The target was an ATP-binding protein from Verrucomicrobiota.

Target sequence: MKRTKKKIEFSSHTGNLALMRNYVRAFLERFPFSERQRTLMVLGVDEACTNIIRYAYRLRDDQLISLSLEGGNDCVCLRLRDYGQQAGPNSMKSRPADLIKPGGLGLHLIRNAFDQVDYVLRSRGTELVLTKNLE

Starting minibinder sequence: MRVKLKISLKEFVKEAKKFPMFKNFTDEEIREMMREFYGDITDDTIIPFEMIIDPDTGYATFIFEYEEEEQ

Folding the sequences together gives this model.
């Protein structure tokens, strides 16, 4: 089976999120997920993008957001990348109230949609890695 | 507006920097982004992509696809 990779790159303007959502939904339709699973994943990615715009980019609308979508034999992996302010190593030294943090219910949506959620700090910005197992 | 394009990586880097979201990246940083997605490519490699421009905002969305055989 071929591994399919797609990447979309768009500016941090909320007007772009509808196109992003449609693209993610179309990609996920290639896999045997239920409609509920697809909806939750799309909502989770949408919330993750909103968190980038709000916190990493401080509502700037001209910054890069990159979303990579990869499907394999046993899972799909979505990678959401920003180049903005990190919730970085200082989070291990600081209480959550002292940091810019994701929205409350939004993080819940992300964690409900995916089997694994990993934040990877990069030299510039952060990569959020979202994994959903195929069943 | 939706446009499908096939241009070299060298040309892609030059054209991408015309958009605000890429203006603050160096040429090499953009090359690294493309290598992370495509793997081992050169300036002469043809990059197929789709560009969607929102007529109300002027913002562009770039779409890249890649298929590889699993080992």
């Amino acid at each position: 089976m071929k591994r399919t990779k797609k990447k979309i790159e768009f500016s941090s303007h909320t007007g772009n999120l509808a196109l992003m959502r449609n693209y993610v939904r179309a990609f996920l339709e290639r896999f045997p997920f239920s409609e509920r699973q697809r909806t939750l994943m799309v909502l989770g990615v949408d919330e993750a993008c909103t968190n980038i715009i709000r916190y990493a980019y401080r509502l700037r609308d001209d910054q890069l957001i990159s979303l990579s979508l990869e499907g394999g034999n046993d899972c799909v992996c979505l990678r959401l990348r920003d180049y903005g302010q990190q919730a970085g190593p200082n989070s291990m030294k600081s209480r959550p109230a002292d940091l810019i943090k994701p929205g409350g219910l939004g993080l819940h949506l992300i964690r409900n949609a995916f089997d694994q959620v990993d934040y990877v700090l990069r030299s510039r910005g952060t990569e959020l890695v979202l994994t959903k197992n195929l069943e | 507006m939706r446009v499908k394009l096939k241009i070299s990586l060298k040309e892609f880097v030059k054209e991408a920097k015309k958009f605000p979201m890429f203006k603050n990246f160096t040429d090499e940083e953009i090359r690294e982004m493309m290598r992370e997605f495509y793997g081992d490519i050169t300036d002469d490699t043809i990059i197929p992509f789709e560009m969607i421009i929102d007529p109300d905002t002027g913002y562009a969305t770039f779409i890249f696809e890649y298929e590889e055989e699993e080992q």

All structures and changes in binding described here were predicted by computation, and none was measured.

## Candidate 1: position 29

With arginine in place of the binder's Glu29, the target was predicted to associate less readily than with the parent sequence, the best design so far. This helix 2 glutamate had formed a salt bridge with target Arg124. Arginine gave that up and lay near target Arg81, probably exchanging attraction for repulsion.

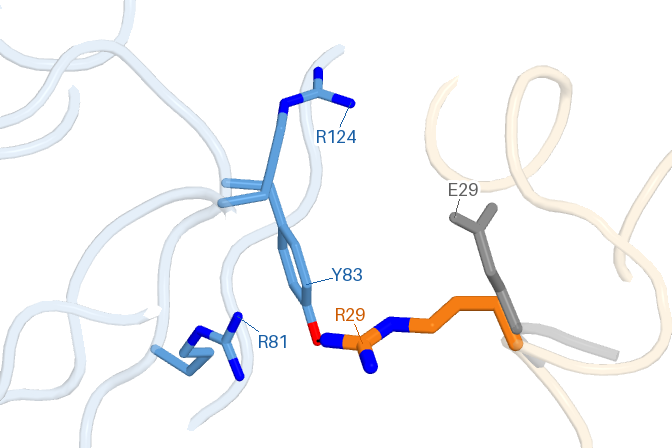
Arginine in place of Glu29 near target Arg81, Tyr83 and Arg124, with the old side chain gray, the new one orange and target residues blue. The close-ups each come from a single predicted structure, whose polar contacts are dashed; the text goes by what most predictions agree on, which may be fewer bonds.

## Candidate 2: position 21

With histidine in place of Met21, predicted binding was reduced. The loop methionine had rested against target Glu9, Phe10, Ser11 and Leu64. Histidine reached Gln63 but lost Glu9 and Phe10, suggesting that a rigid, polar ring fitted less well than a flexible, nonpolar chain.

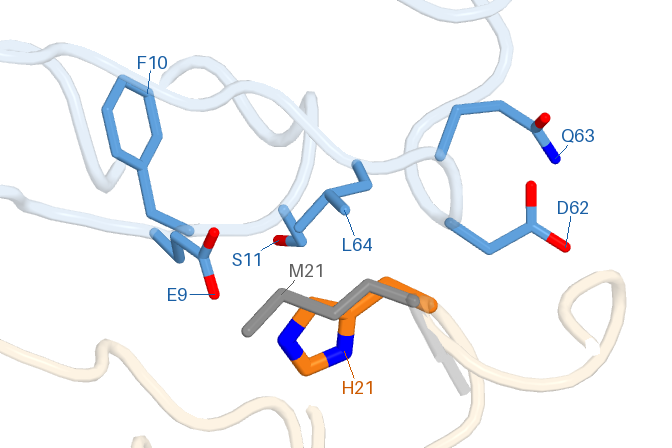
Histidine in place of Met21, with target Glu9, Phe10, Ser11 and Leu64.

## Candidate 3: position 21

Tryptophan in place of Met21 probably made a worse binder. Although larger and more hydrophobic than histidine, it likewise traded target Glu9 and Phe10 for Gln63. Shape and flexibility therefore seemed to matter more here than hydrophobicity alone.

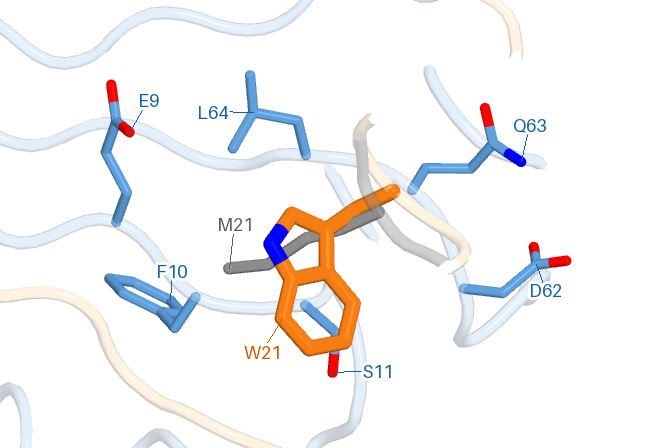
Tryptophan in place of Met21, with target Glu9, Phe10, Gln63 and Leu64.

## Candidate 4: position 60

Leucine in place of Ala60 decreased computed affinity. Both strand 3 residues only grazed target Glu9, Phe10 and Ser11, so the added bulk gained nothing. It may have disturbed nearby residues, since binder Tyr59 lost contact with target Ser11.

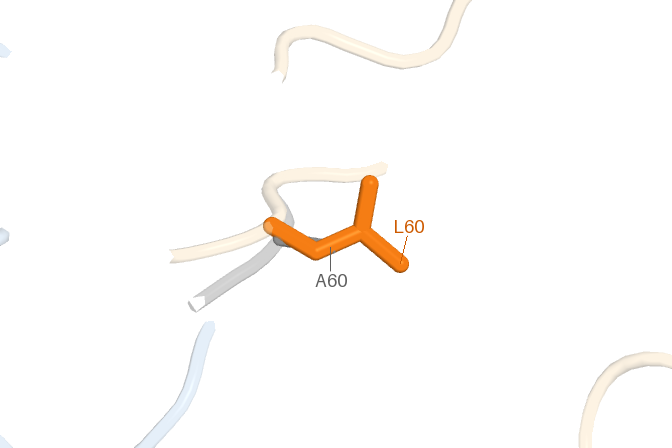
Leucine in place of Ala60, with no target residue close enough to draw.

## Candidate 5: position 62

The mutant with valine in place of Phe62 was expected to bind less avidly than the parent sequence. Its strand 3 backbone still hydrogen-bonded to that of target Glu9, so the contacts did not explain the decline. The ring may have supported the binder's own core.

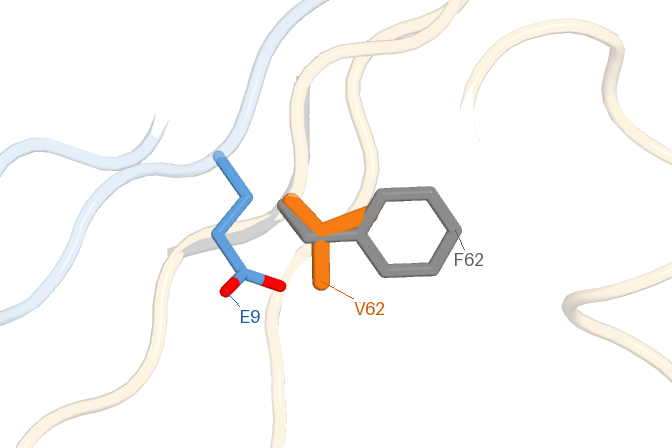
Valine in place of Phe62, beside target Glu9.

## Candidate 6: position 63

With proline in place of Ile63, the modelled partners associated less readily. Isoleucine had packed against target Ile8 and Tyr23, whereas the variant could not be placed reliably. Proline lacks an amide hydrogen and restricts the backbone, so it plausibly distorted strand 3, which paired with a target strand.

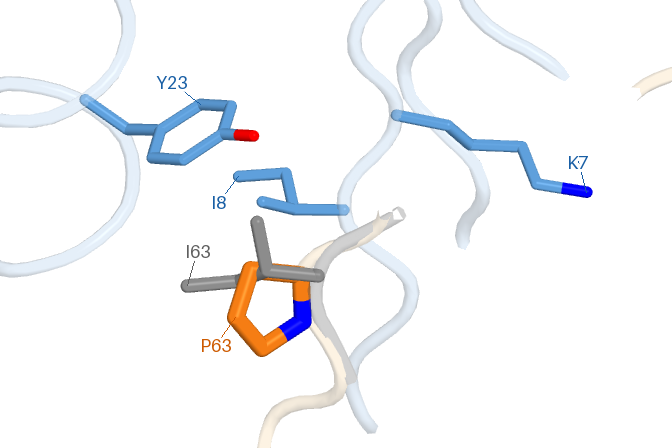
Proline in place of Ile63, with target Lys7, Ile8 and Tyr23.

## Candidate 7: position 65

With tryptophan in place of Glu65, binding was predicted to stay about the same. The strand 3 glutamate had leaned on target Lys6, while tryptophan only brushed Lys5 and Lys6. The position appeared tolerant, but the parent sequence was retained.

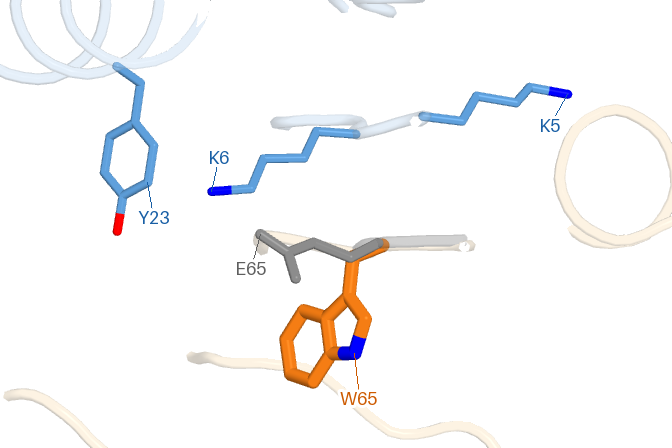
Tryptophan in place of Glu65, with target Lys5, Lys6 and Tyr23.

## Candidate 8: position 25

Tyrosine in place of Phe25 yielded what was probably a poorer binder. Both rings packed from their loop against target Leu64, Tyr83 and Arg124. The new hydroxyl found no hydrogen bond to the target and may have been costly to bury.

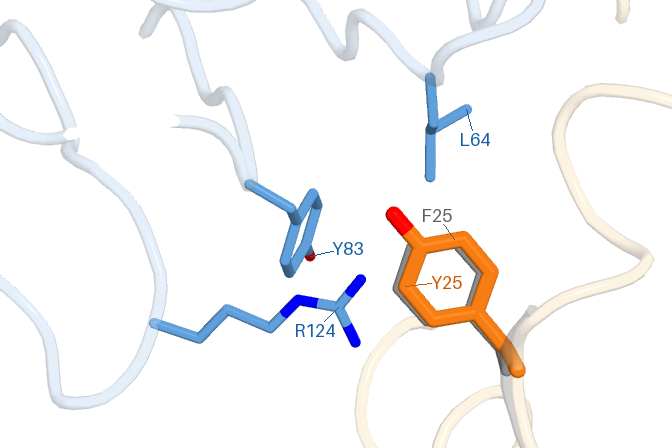
Tyrosine in place of Phe25, with target Leu64, Tyr83 and Arg124.

## Candidate 9: positions 25 and 33

Leucine in place of Phe25, together with tryptophan in place of Met33, lowered predicted affinity. Leucine kept target Leu64 and Tyr83 but lost Arg124. In helix 2, methionine had covered Leu64 and Tyr83 and made a backbone hydrogen bond to target Lys7; tryptophan instead lay against Lys7 and Glu9. Poorer coverage of the hydrophobic patch was a plausible cause, though neither substitution was tested alone.

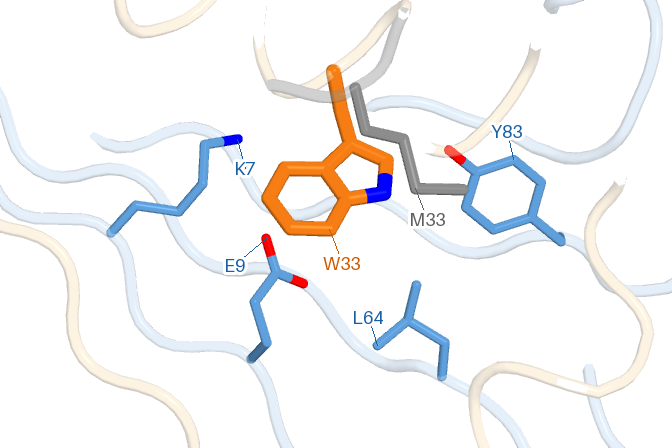
Tryptophan in place of Met33, with target Lys7, Glu9, Leu64 and Tyr83.

## Candidate 10: position 34

The mutant with isoleucine in place of Met34 was expected to bind more avidly, and it became the parent sequence. Methionine had scarcely reached target Lys7, and isoleucine made no lasting target contact. Any benefit was probably indirect, perhaps through the packing of helix 2. Binder Phe62 now lay against target Glu9, although Phe22 lost that contact.

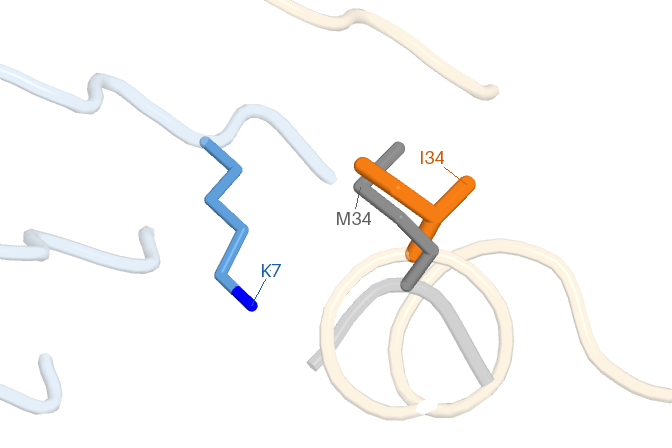
Isoleucine in place of Met34, near target Lys7.

## Candidate 11: position 66

With aspartate in place of Tyr66, the target was predicted to associate more readily, and the substitution was carried forward. Both strand 3 residues packed against target Lys5 and hydrogen-bonded to its backbone. With contacts unchanged, one possible explanation was that negative charge suited the target's basic stretch from Lys2 to Lys7.

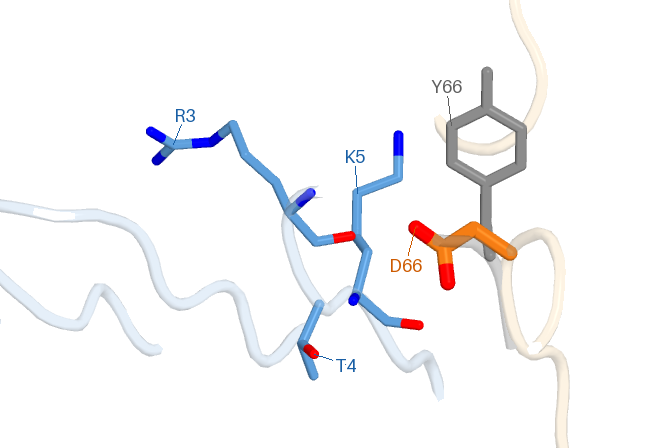
Aspartate in place of Tyr66, with target Arg3, Thr4 and Lys5.

## Candidate 12: position 67

With arginine in place of Glu67, modelled binding was reduced. The strand 3 glutamate had formed a salt bridge with target Lys2, whereas arginine found no stable partner. Positive charge presumably sat poorly beside this basic segment.

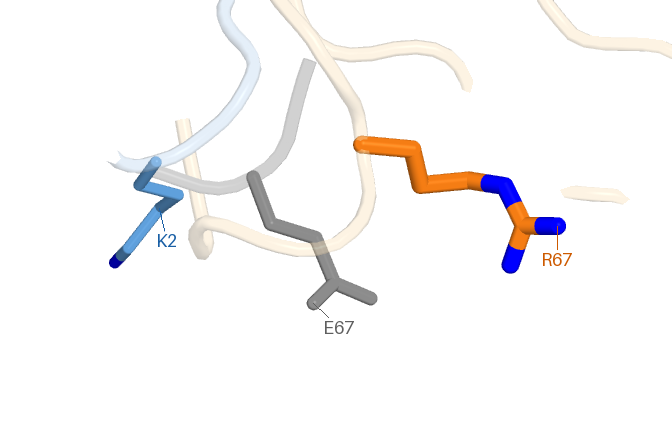
Arginine in place of Glu67, near target Lys2.

## Candidate 13: position 12

Tyrosine in place of Phe12 probably made a better binder, and it entered the parent sequence. The helix 1 phenylalanine had no persistent target contact, but tyrosine hydrogen-bonded to target Glu9. Unlike at position 25, the added hydroxyl had a partner. This apparently outweighed losses elsewhere, including a salt bridge from binder Glu36 to target Lys7.

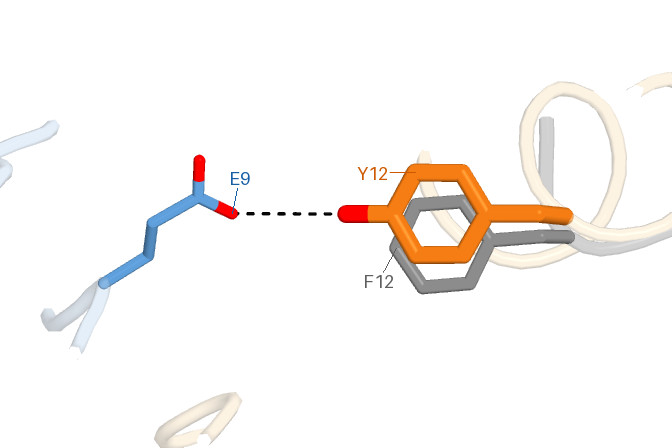
Tyrosine in place of Phe12, beside target Glu9.

## Candidate 14: position 22

Tyrosine in place of Phe22 left computed affinity roughly matched to that of the parent sequence, and it was not kept. The loop residue still packed against target Leu64 and now also touched and hydrogen-bonded to Glu9. Binder Tyr12, however, lost its own bond to Glu9, so the tyrosines seemed to compete for one partner.

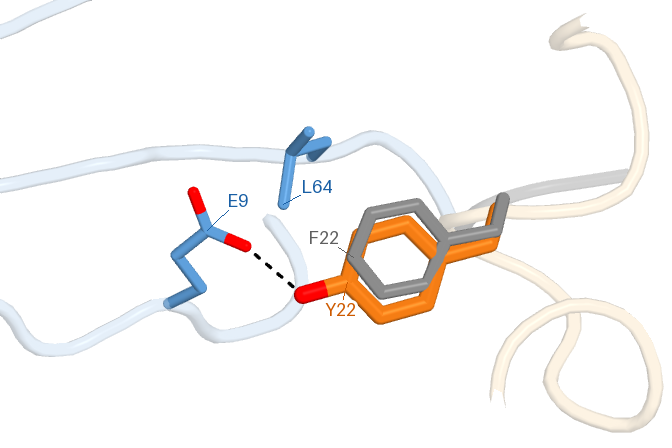
Tyrosine in place of Phe22, with target Glu9 and Leu64.

## Candidate 15: positions 19 and 54

The mutant with glutamine in place of Phe19 and asparagine in place of Asp54 was expected to bind more avidly, and both substitutions were carried forward. Neither loop position 19 nor strand 2 position 54 held a target contact before or after. Binder Met21 gained contacts with target Ser11 and Gln63, which suggested that its loop had shifted, but neither substitution could be credited alone.

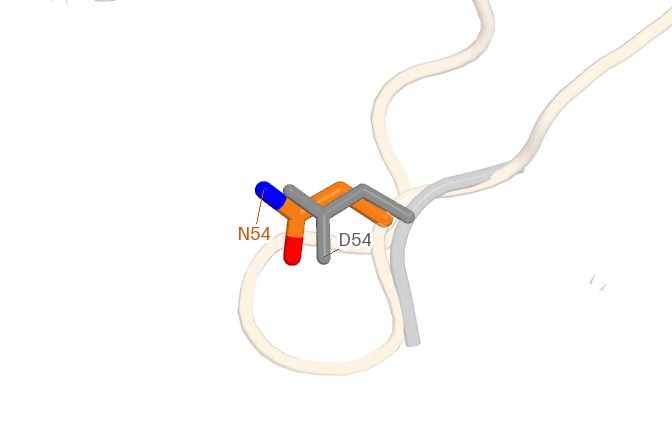
Asparagine in place of Asp54, with no target residue close enough to draw.

## Candidate 16: position 34

With leucine in place of Ile34, the modelled partners associated about as readily as before, and isoleucine stayed. Each only skimmed target Glu9, and a new salt bridge from binder Asp66 to target Lys5 brought no evident gain. Either branched nonpolar side chain seemed to serve in this helix.

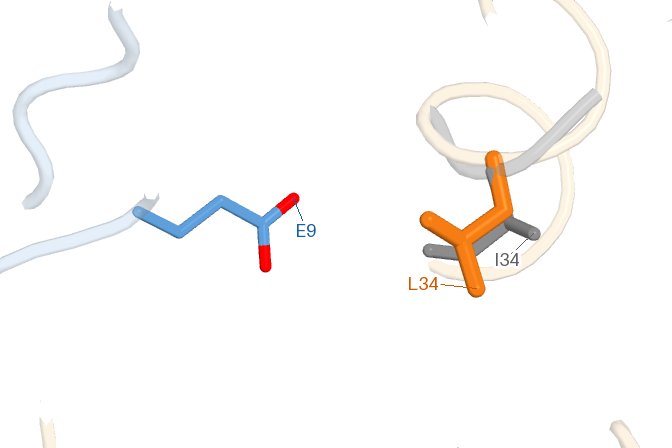
Leucine in place of Ile34, near target Glu9.

## Candidate 17: positions 62 and 66

With threonine in place of both Phe62 and Asp66, predicted binding was greatly reduced. The backbone hydrogen bonds to target Glu9 and Lys5 survived, but the side-chain packing against both disappeared, as did the charge at position 66. The damage could not be apportioned, although valine had already suggested that position 62 needed its ring.

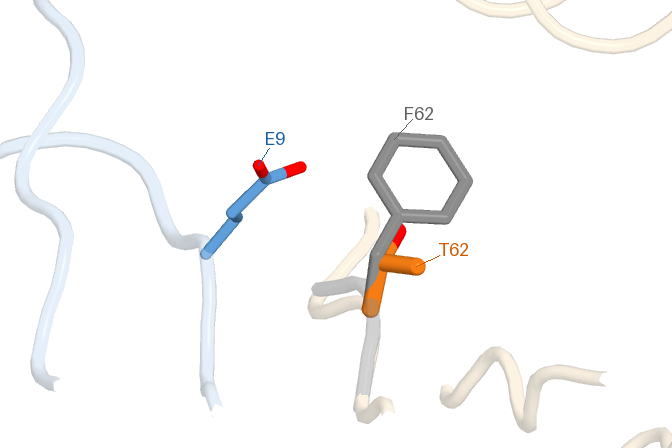
Threonine in place of Phe62, beside target Glu9.

## What the predictions favored

The best design was candidate 15, which carried Tyr12, Gln19, Ile34, Asn54 and Asp66. It had a confidently modelled interface and was predicted to bind far better than the starting design.

Final sequence: MRVKLKISLKEYVKEAKKQPMFKNFTDEEIREMIREFYGDITDDTIIPFEMIINPDTGYATFIFEDEEEEQ

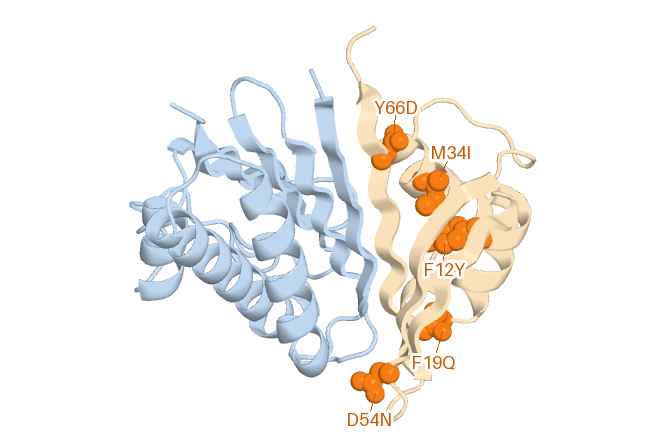
The final complex, with the target pale blue, the binder pale orange and side chains that differ from the start as orange spheres.

The predictions favored an intact strand 3, with binder positions 62, 64, 66 and 68 pairing through the backbone with target Glu9, Lys7, Lys5 and Arg3. Phenylalanine suited position 62, and isoleucine at 63 packed against target Tyr23. Acidic side chains suited positions 66, beside target Lys5, and 67, which reached target Arg30 in the final model. Glutamate also fared better than arginine at 29.

Around target Leu64 and Tyr83, the models favored nonpolar coverage by binder Met21, Phe22, Phe25 and Met33. Target Glu9 rewarded a hydrogen-bond donor at position 12, with nothing gained from another at 22. The predictions argued against proline at 63, smaller side chains at 62, rings at 21, leucine at 60, an unpartnered hydroxyl at 25, and positive charge facing the target's lysines and arginines.